# Side-chain choices in a nanobody against an SCP2 domain

The target was an SCP2 sterol-binding domain-containing protein from Chloroflexota.

Target sequence: MVERFDPEKVAGIDAAIQFDLSGDGGGMYWLRIAPSGVQTGEGSVDSPKMTLKASADDFATMIGGGLNPMQAFMTGKIKIQGDTGLALKLMPMING

Starting nanobody, numbered sequentially along the chain: QLQLVESGGGLVQAGGSMRLSCAASGSFDVFATGWHRQAPGKQRELVAAIDDYGTTYDDSVKGRFTISRDNTKNTVYLQMNSLKVEDTAVYYCARVLAEDLTKRYWGQGTQVTVSS

Folding the sequences together gives this model.
């Protein structure tokens, strides 16, 4: 996941994103994007700008390039809550 | 209440063209609009989507289908060229509003049948 976010692609983003993945291999994960760089970890963050919910399997397929993020979103395989502008910026970045 | 009305479907010969329209009732802040299709016995799949940042296409339709929008008419179009028999399906318009990214508003669907 971190490898798909270089500093030039994330310019102007300063936000914490919560991932809530269901099923086998799931769990709570977070991604923090800031001018200083991108970090990730396990667990929950307080007051994330955006939350992405998906099955772990669908998320893994999407990250691996087998499922386009907008396609996953429109078909309901991922669910997004929170800042809509951030959601629009992140979708192309997830599957570059 | 947002309502979506698809039009433009019908019977067409393989190699032909057809344009679908999706008109929306009401004025809402739109996050994204998409065209989906469902062939008999298959799962509904996204064909194309459009938002403020650009367009997305399924690989099976790239170069043949074009999604576009006319915000003054609150309408989204799907231009389908070089149609193939495998494009036969019910085509659905879906819209996501900025107020709630978890909800989808669906039209009733329009049948597209491509004969050989």
């Amino acid at each position: 996941m971190v490898e798909r976010f270089d500093p030039e692609k994330v310019a102007g983003i300063d936000a914490a994103i919560q991932f809530d993945l269901s099923g086998d291999g799931g769990g709570m994960y977070w991604l923090r994007i800031a001018p200083s760089g991108v970090q990730t970890g396990e667990g929950s963050v307080d007051s994330p700008k955006m939350t992405l919910k998906a099955s772990a399997d669908d998320f893994a397929t999407m990250i691996g390039g087998g499922l386009n993020p907008m396609q996953a979103f429109m078909t309901g395989k991922i669910k997004i809550q929170g800042d809509t502008g951030l959601a629009l910026k992140l979708m192309p970045m997830i599957n570059g | 209440q947002l309502q979506l009305v698809e039009s433009g479907g019908g019977l067409v010969q393989a190699g032909g063209s057809m344009r679908l329209s999706c008109a929306a009732s009401g004025s809402f802040d739109v996050f994204a609009t998409g065209w989906h299709r469902q062939a008999p016995g298959k799962q509904r799949e996204l064909v194309a989507a459009i938002d403020d940042y650009g367009t997305t296409y399924d690989d099976s339709v790239k170069g043949r289908f074009t999604i576009s929008r006319d915000n003054t008419k609150n309408t989204v179009y799907l231009q389908m060229n070089s149609l193939k028999v495998e494009d036969t399906a019910v085509y659905y318009c879906a819209r996501v509003l900025a107020e709630d990214l978890t909800k989808r508003y669906w039209g009733q669907g329009t049948q597209v049948t491509v004969s050989s």

All structures and binding effects described here were predicted by computer, not measured at the bench.

## Around target F73 and M74

The first mutant combined A32I in CDR1 with R104F in CDR3. A32 had only grazed target M70 and M74, while R104 had rested on target F73 and hydrogen-bonded to the backbone of F73 and M74. Against the starting nanobody, the predicted binding advantage went to the mutant, which became the working design. I32 packed against target M70, F73 and M74, and F104 against the latter two. Binder H36 and T56 also gained hydrogen bonds to the target's M74 backbone and Q71, respectively. Better coverage of this greasy patch probably helped outweigh the loss of arginine's hydrogen bonds.

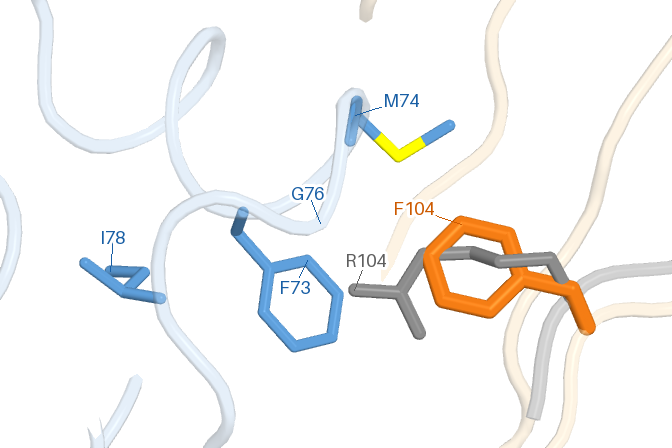
R104F beside target F73, M74, G76 and I78, with the old side chain gray, the new one orange and target residues blue. These views use one predicted model apiece and draw its polar contacts as dashes; the text goes by what most predictions agree on, which may be fewer bonds.

Next came T55S, L101Y and F104H. T55 had brushed target M70, L101 had lain against I80 and T84, and F104 had covered F73 and M74. Carrying these substitutions, the binder was predicted to be severely impaired relative to the working design. No reliable bound arrangement emerged. Making two hydrophobic contact residues more polar was a plausible cause, though neither was tested alone.

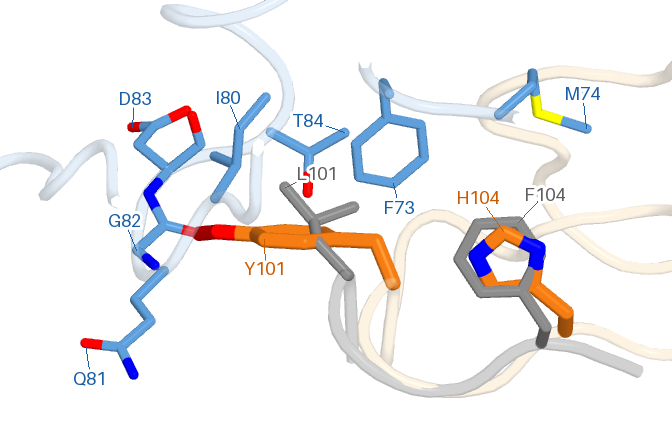
L101Y and F104H with target F73, M74 and the stretch from I80 to T84.

I32A restored the original alanine where isoleucine had touched target M70, F73 and M74. The modelled grip was looser than the working design's, so I32 stayed. Alanine reached only M70, and binder T56 and Y57 lost their hydrogen bonds to target Q71. This single substitution showed that I32 contributed in its own right, probably by filling space that a methyl group could not.

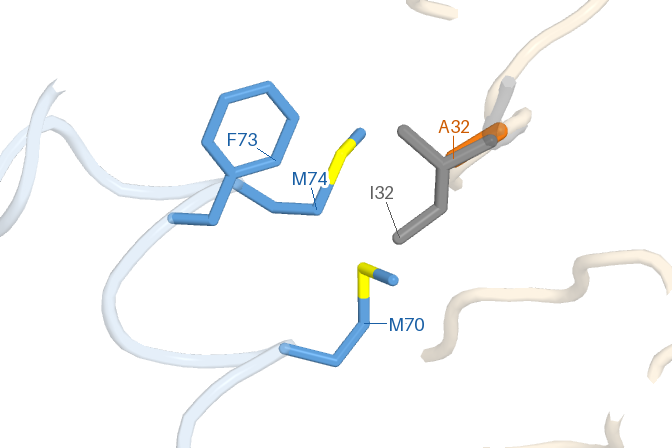
I32A beside target M70, F73 and M74.

## CDR2 and the neighboring loops

T33S, G54N and E99S changed one residue in each CDR. T33 had skimmed target M74, G54 had skimmed M70, and E99 had no lasting contact. Compared with the working design, this mutant showed a gain in predicted affinity, and all three substitutions were kept. N54 now leaned on target M70, while the serines added no contacts. That extra packing may have helped, but its effect could not be separated from theirs.

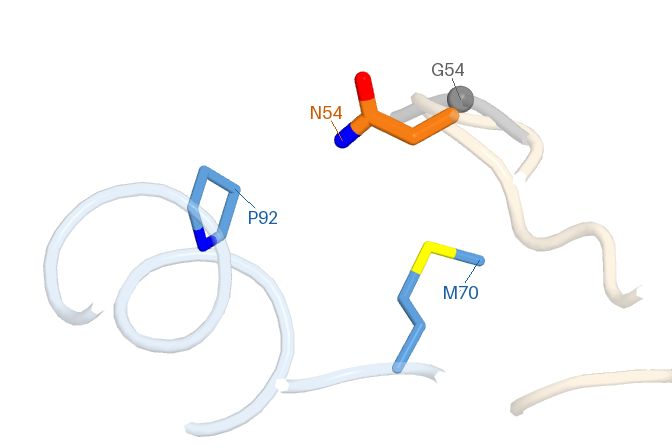
G54N near target M70 and P92.

Another mutant brought together D51T, V96L and F104Y. D51 had contacted target M70 and L88, V96 had met F73, and F104 had met both F73 and M74. In computed binding, the working design won by a wide margin. T51 kept the same partners, L96 added target M74, and Y104 traded packing on F73 for hydrogen bonds to the backbone of target F73 and G76. Meanwhile, binder H36 lost its hydrogen bond and I32 came off target M70. The bulkier side chains may have disturbed a fit that the new hydrogen bonds could not repay.

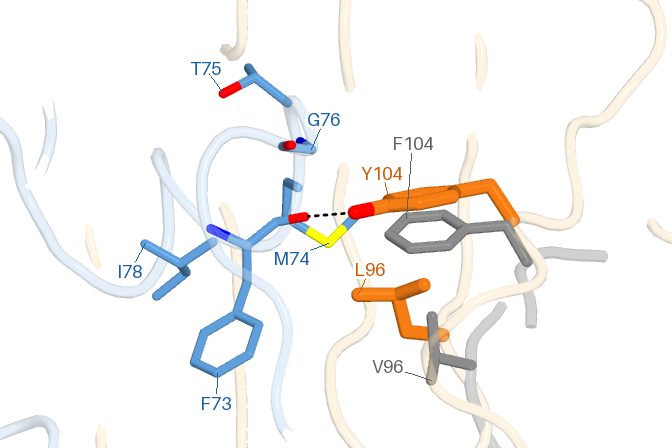
F104Y and V96L with target F73, M74, T75, G76 and I78.

I50F, T55W and F104L followed. I50 and T55 had been at the fringe of target M70, whereas F104 had sat on F73 and M74. With these substitutions, expected binding fell below that of the working design. Neither new aromatic found a substantial contact, L104 held only target M74, and binder F31 drew away from target T84 and A87. The lost packing apparently outweighed the gains, which included a backbone hydrogen bond between binder L101 and target I80.

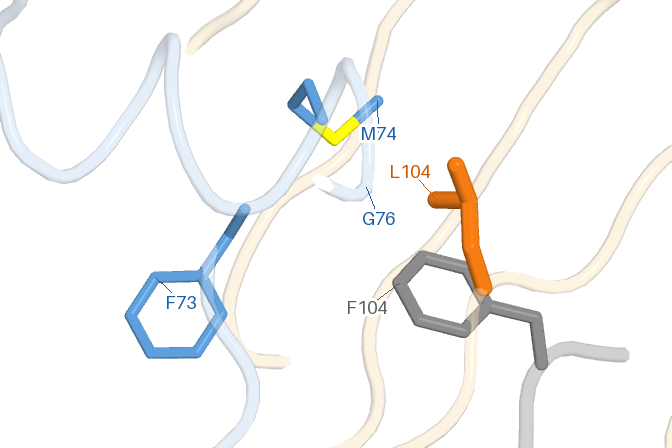
F104L beside target F73, M74 and G76.

I50W and D52I replaced residues that had only grazed target M70 and L88, respectively. The predicted hold was far looser than the working design's. W50 made no stable contact, I52 stayed marginal, and binder A98 lost its packing and backbone hydrogen bond to target T84. Those changes hardly explained so large a drop, so the substitutions may have strained CDR2 itself.

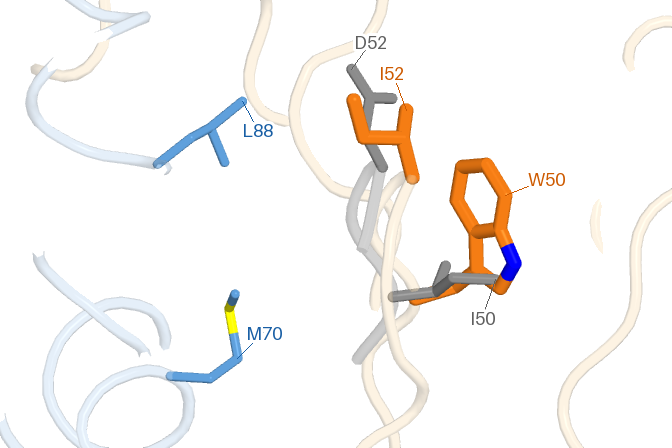
D52I and I50W near target M70 and L88.

## The target helix from T84 to P92

F31L was paired with Y57H. F31 had nestled among target F73, T84, A87, L88 and M91, and the backbone of Y57 had hydrogen-bonded to target Q71. Relative to the working design, the pair showed a large loss of computed affinity. L31 retained only L88, and H57 lost the hydrogen bond. Although hydrophobic, leucine probably could not span the two target helices as the phenyl ring had, but Y57H may have shared the blame.

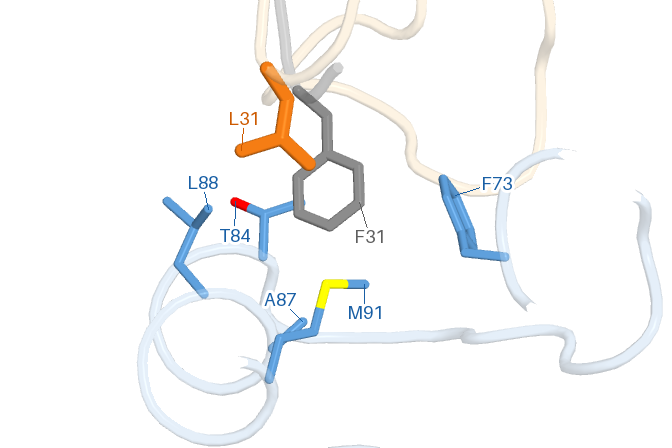
F31L among target F73, T84, A87, L88 and M91.

N54F changed only the asparagine that had leaned on target M70. The binding prediction favored the working design over this mutant. F54 settled against target P92 instead of M70, suggesting that a large ring did not fit where the small polar side chain had been.

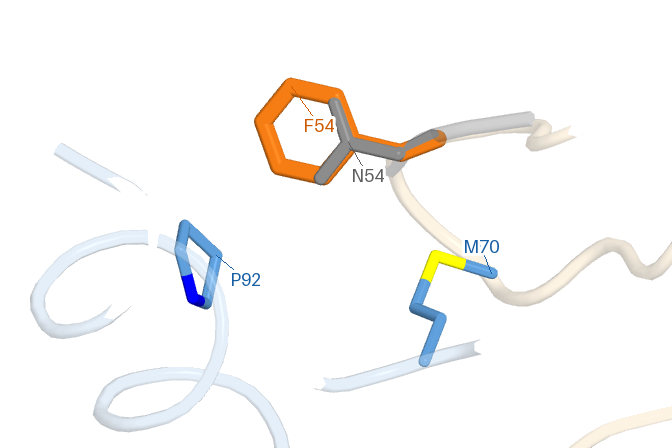
N54F with target M70 and P92.

## CDR3 and the target strand

T102D put a negative charge where threonine had rested on target Q81. Carrying it, the binder improved on the working design in predicted binding, and the substitution was carried forward. D102 made only glancing contact with target K79. Elsewhere, binder A49 picked up target M70, and binder A98 lost its packing and hydrogen bond to T84. Attraction between aspartate and lysine, which needs no close packing, was a possible reason, but the contacts alone did not explain the gain.

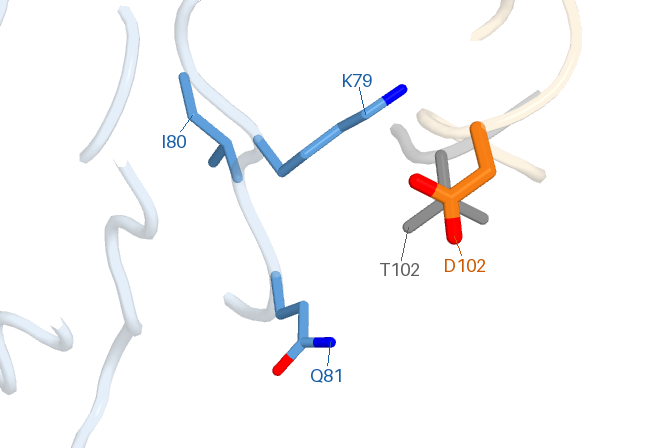
T102D beside target K79, I80 and Q81.

## CDR1 and the surface between target F73 and L88

F31Y added a hydroxyl to the ring lying among target F73, T84, A87, L88 and M91, while D52N neutralized a residue at the edge of L88. The modelled grip was much weaker than that of the updated working design. Y31 kept F73, L88 and M91 but lost T84 and A87, and N52 had no persistent partner. The hydroxyl may have been hard to accommodate in this largely nonpolar spot, although losing D52 could also have mattered.

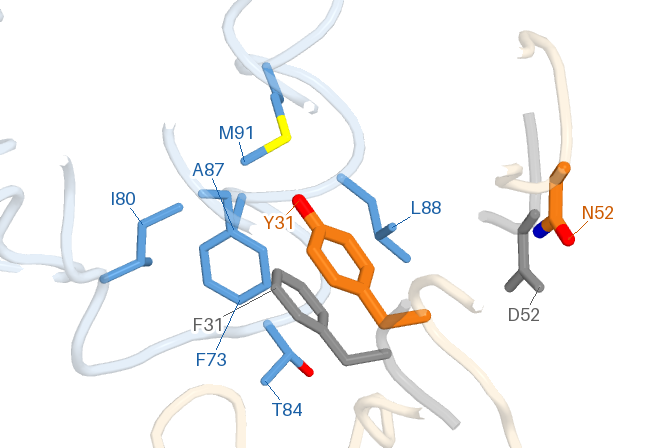
F31Y and D52N with target F73, I80, T84, A87, L88 and M91.

F31L then appeared with S33F and Y53V. F31 had occupied that same hydrophobic site, S33 had brushed target M74, and Y53 had lain on target L88. This mutant showed a steep loss of expected affinity compared with the working design. L31 touched only L88, and neither F33 nor V53 engaged the target steadily. Binder D51 also let go of L88, so thinner packing along that helix was a likely cause.

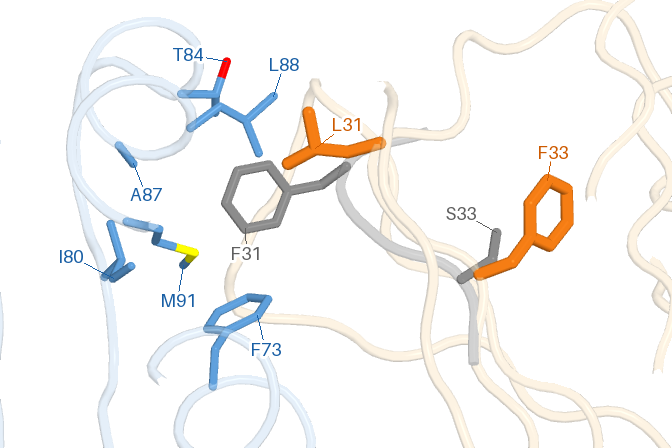
F31L and S33F with target F73, I80, T84, A87, L88 and M91.

The next mutant combined F31D, S33F and A98T. Beside F31's broad contact from target F73 to M91, S33 and A98 had only skimmed M74 and T84, respectively. The predicted advantage lay heavily with the working design. The mutant could not be placed on the target with confidence. Burying a carboxylate among nonpolar side chains is generally costly, which made F31D a reasonable suspect.

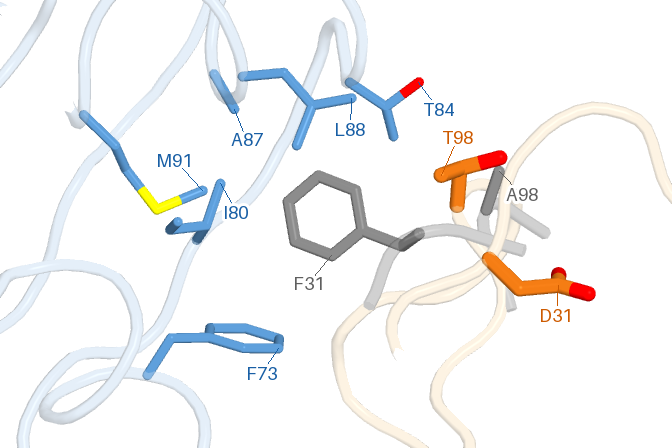
F31D and A98T, with the mutant laid onto the working design's pose, near target F73, I80, T84, A87, L88 and M91.

F31L was also tried with A98L, replacing the ring between target F73 and L88 and the alanine bordering T84. So changed, the binder was computed to bind far less well than the working design. Again there was no trustworthy pose to interpret, but extra hydrophobic bulk at binder position 98 evidently did not rescue a design with leucine at 31.

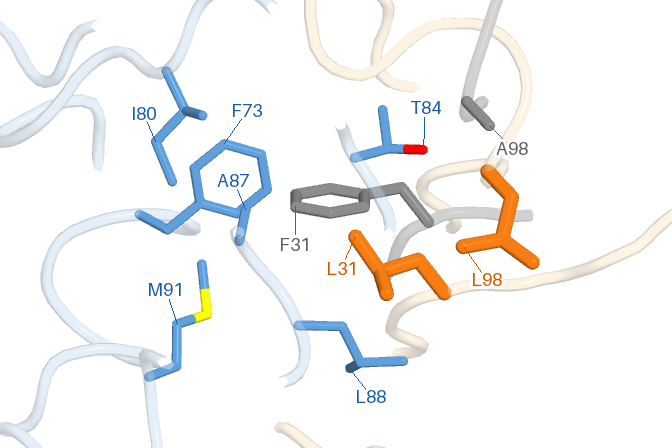
F31L and A98L with target F73, I80, T84, A87, L88 and M91.

Another combination was F31L, I50S and Y53L. F31 had bridged the target helices, I50 had grazed target M70, and Y53 had contacted L88. Its predicted hold was much looser than the working design's. L31 again reached only L88, S50 remained peripheral, L53 lost steady contact, and binder I32 slipped off target M70. Leucine seemed unable to match the reach of either aromatic residue.

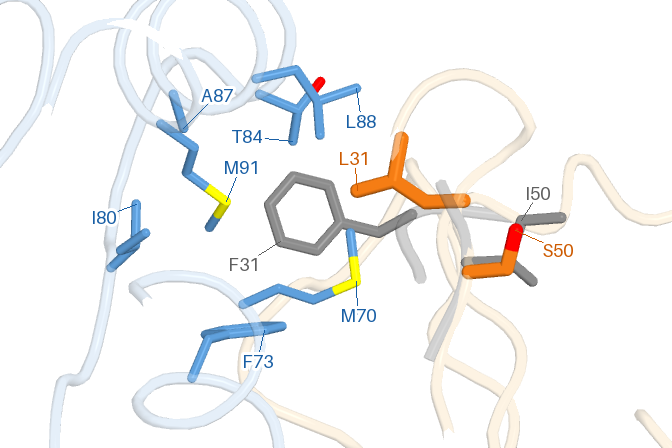
F31L and I50S with target residues including M70, F73, L88 and M91.

F31S, I32L and D51Y altered three contact residues at once. F31 had filled its usual site, I32 had touched target M70, F73, M74 and M91, and D51 had touched M70 and L88. Modelled affinity dropped sharply from that of the working design. S31 had no stable partner, L32 exchanged target M91 for L88, and Y51 kept only L88. As with the other replacements of F31, contacts gained elsewhere apparently could not make up for the missing phenylalanine.

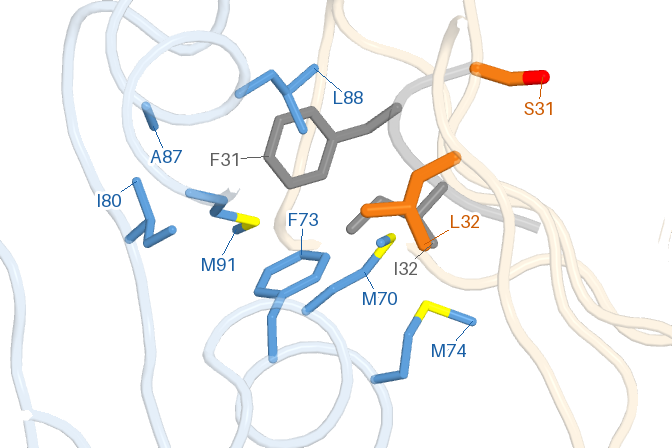
I32L and F31S with target M70, F73, M74, I80, A87, L88 and M91.

## Around target M70 and the outer loop positions

D51S shortened the residue lying against target M70 and L88. In predicted binding it roughly tied with the working design, which was retained. S51 only brushed those two residues, while binder I32, Y53 and A98 gained contacts with target L88, K89 and T84, respectively. Either aspartate contributed little, or these adjustments compensated for its loss.

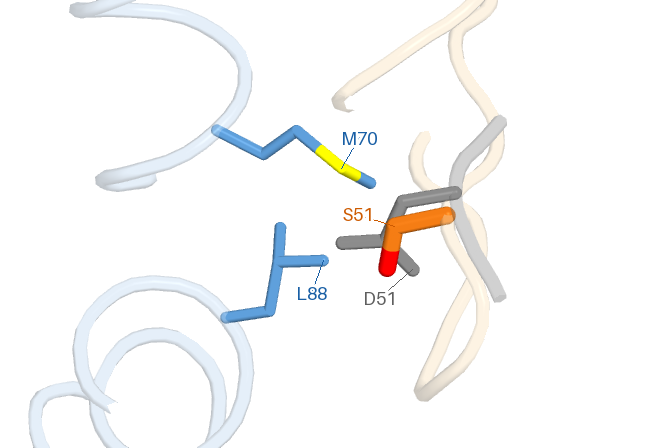
D51S beside target M70 and L88.

N54W and D58Y introduced two aromatics. By this stage N54 only skimmed target M70 and P92, and D58 only skimmed Q71. With both substitutions, the binder was expected to bind less well than the working design. W54 lay on target P92, and Y58 stayed marginal. This echoed N54F and suggested that large rings suited position 54 poorly, though D58Y may have contributed.

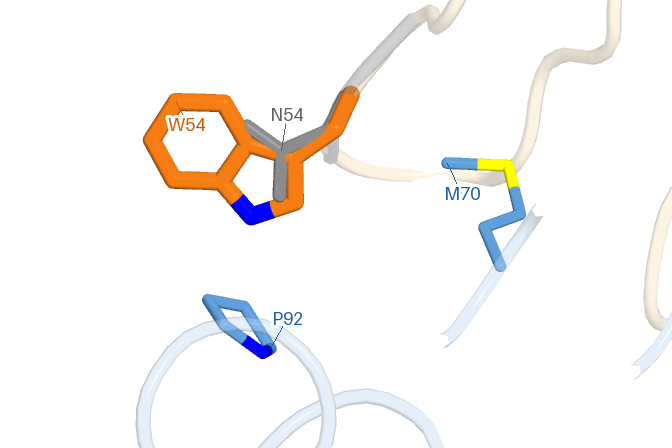
N54W near target M70 and P92.

F28G removed a CDR1 ring that had made no lasting target contact. The computed grip was about as tight as before, and the working design kept F28. Glycine likewise stayed clear of the target, although binder A98 regained packing on target T84. The ring probably sat too far from the interface to matter much.

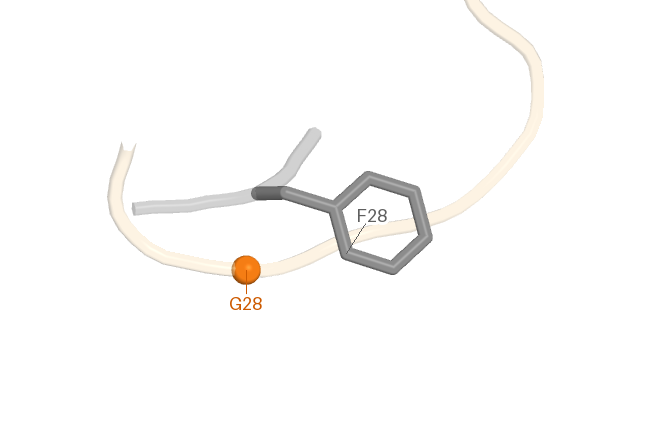
F28G, with no target residue close enough to be drawn.

## The whole interface

The best design overall carried A32I, T33S, G54N, E99S, T102D and R104F. It was predicted to bind far better than the starting nanobody, with a confidently modelled interface.

Final sequence: QLQLVESGGGLVQAGGSMRLSCAASGSFDVFISGWHRQAPGKQRELVAAIDDYNTTYDDSVKGRFTISRDNTKNTVYLQMNSLKVEDTAVYYCARVLASDLDKFYWGQGTQVTVSS

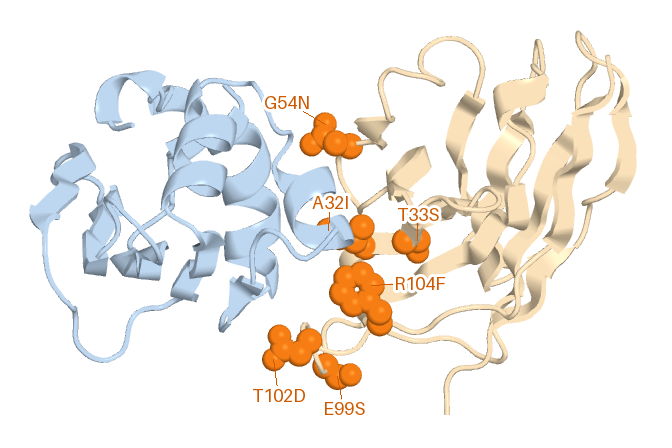
The final complex, with the target pale blue, the binder pale orange and side chains that differ from the start as orange spheres.

The predictions favored a hydrophobic center built on binder F31 and I32. Phenylalanine spanned target F73, T84, A87, L88 and M91, while isoleucine covered M70, F73, M74 and M91 and beat alanine in a direct comparison. Every mutant lacking F31 fared far worse, although each carried other substitutions too.

Around that center, binder L46, V96, L101 and F104 supplied nonpolar packing, and Y53 lay on target L88. Hydrogen bonds ran from binder H36 to the target M74 backbone, and from binder T56 and the Y57 backbone to target Q71. At the rim, the predictions favored modest polar side chains on the binder: aspartate at 102 near target K79, asparagine at 54, and either aspartate or serine at 51.

The changes to avoid, on these predictions, were replacing F31, shrinking I32 and putting a large ring at 54. With less certainty, because they were tested only in combinations, the same went for aromatics at 50, replacing D52, and exchanging F104 for histidine, tyrosine or leucine.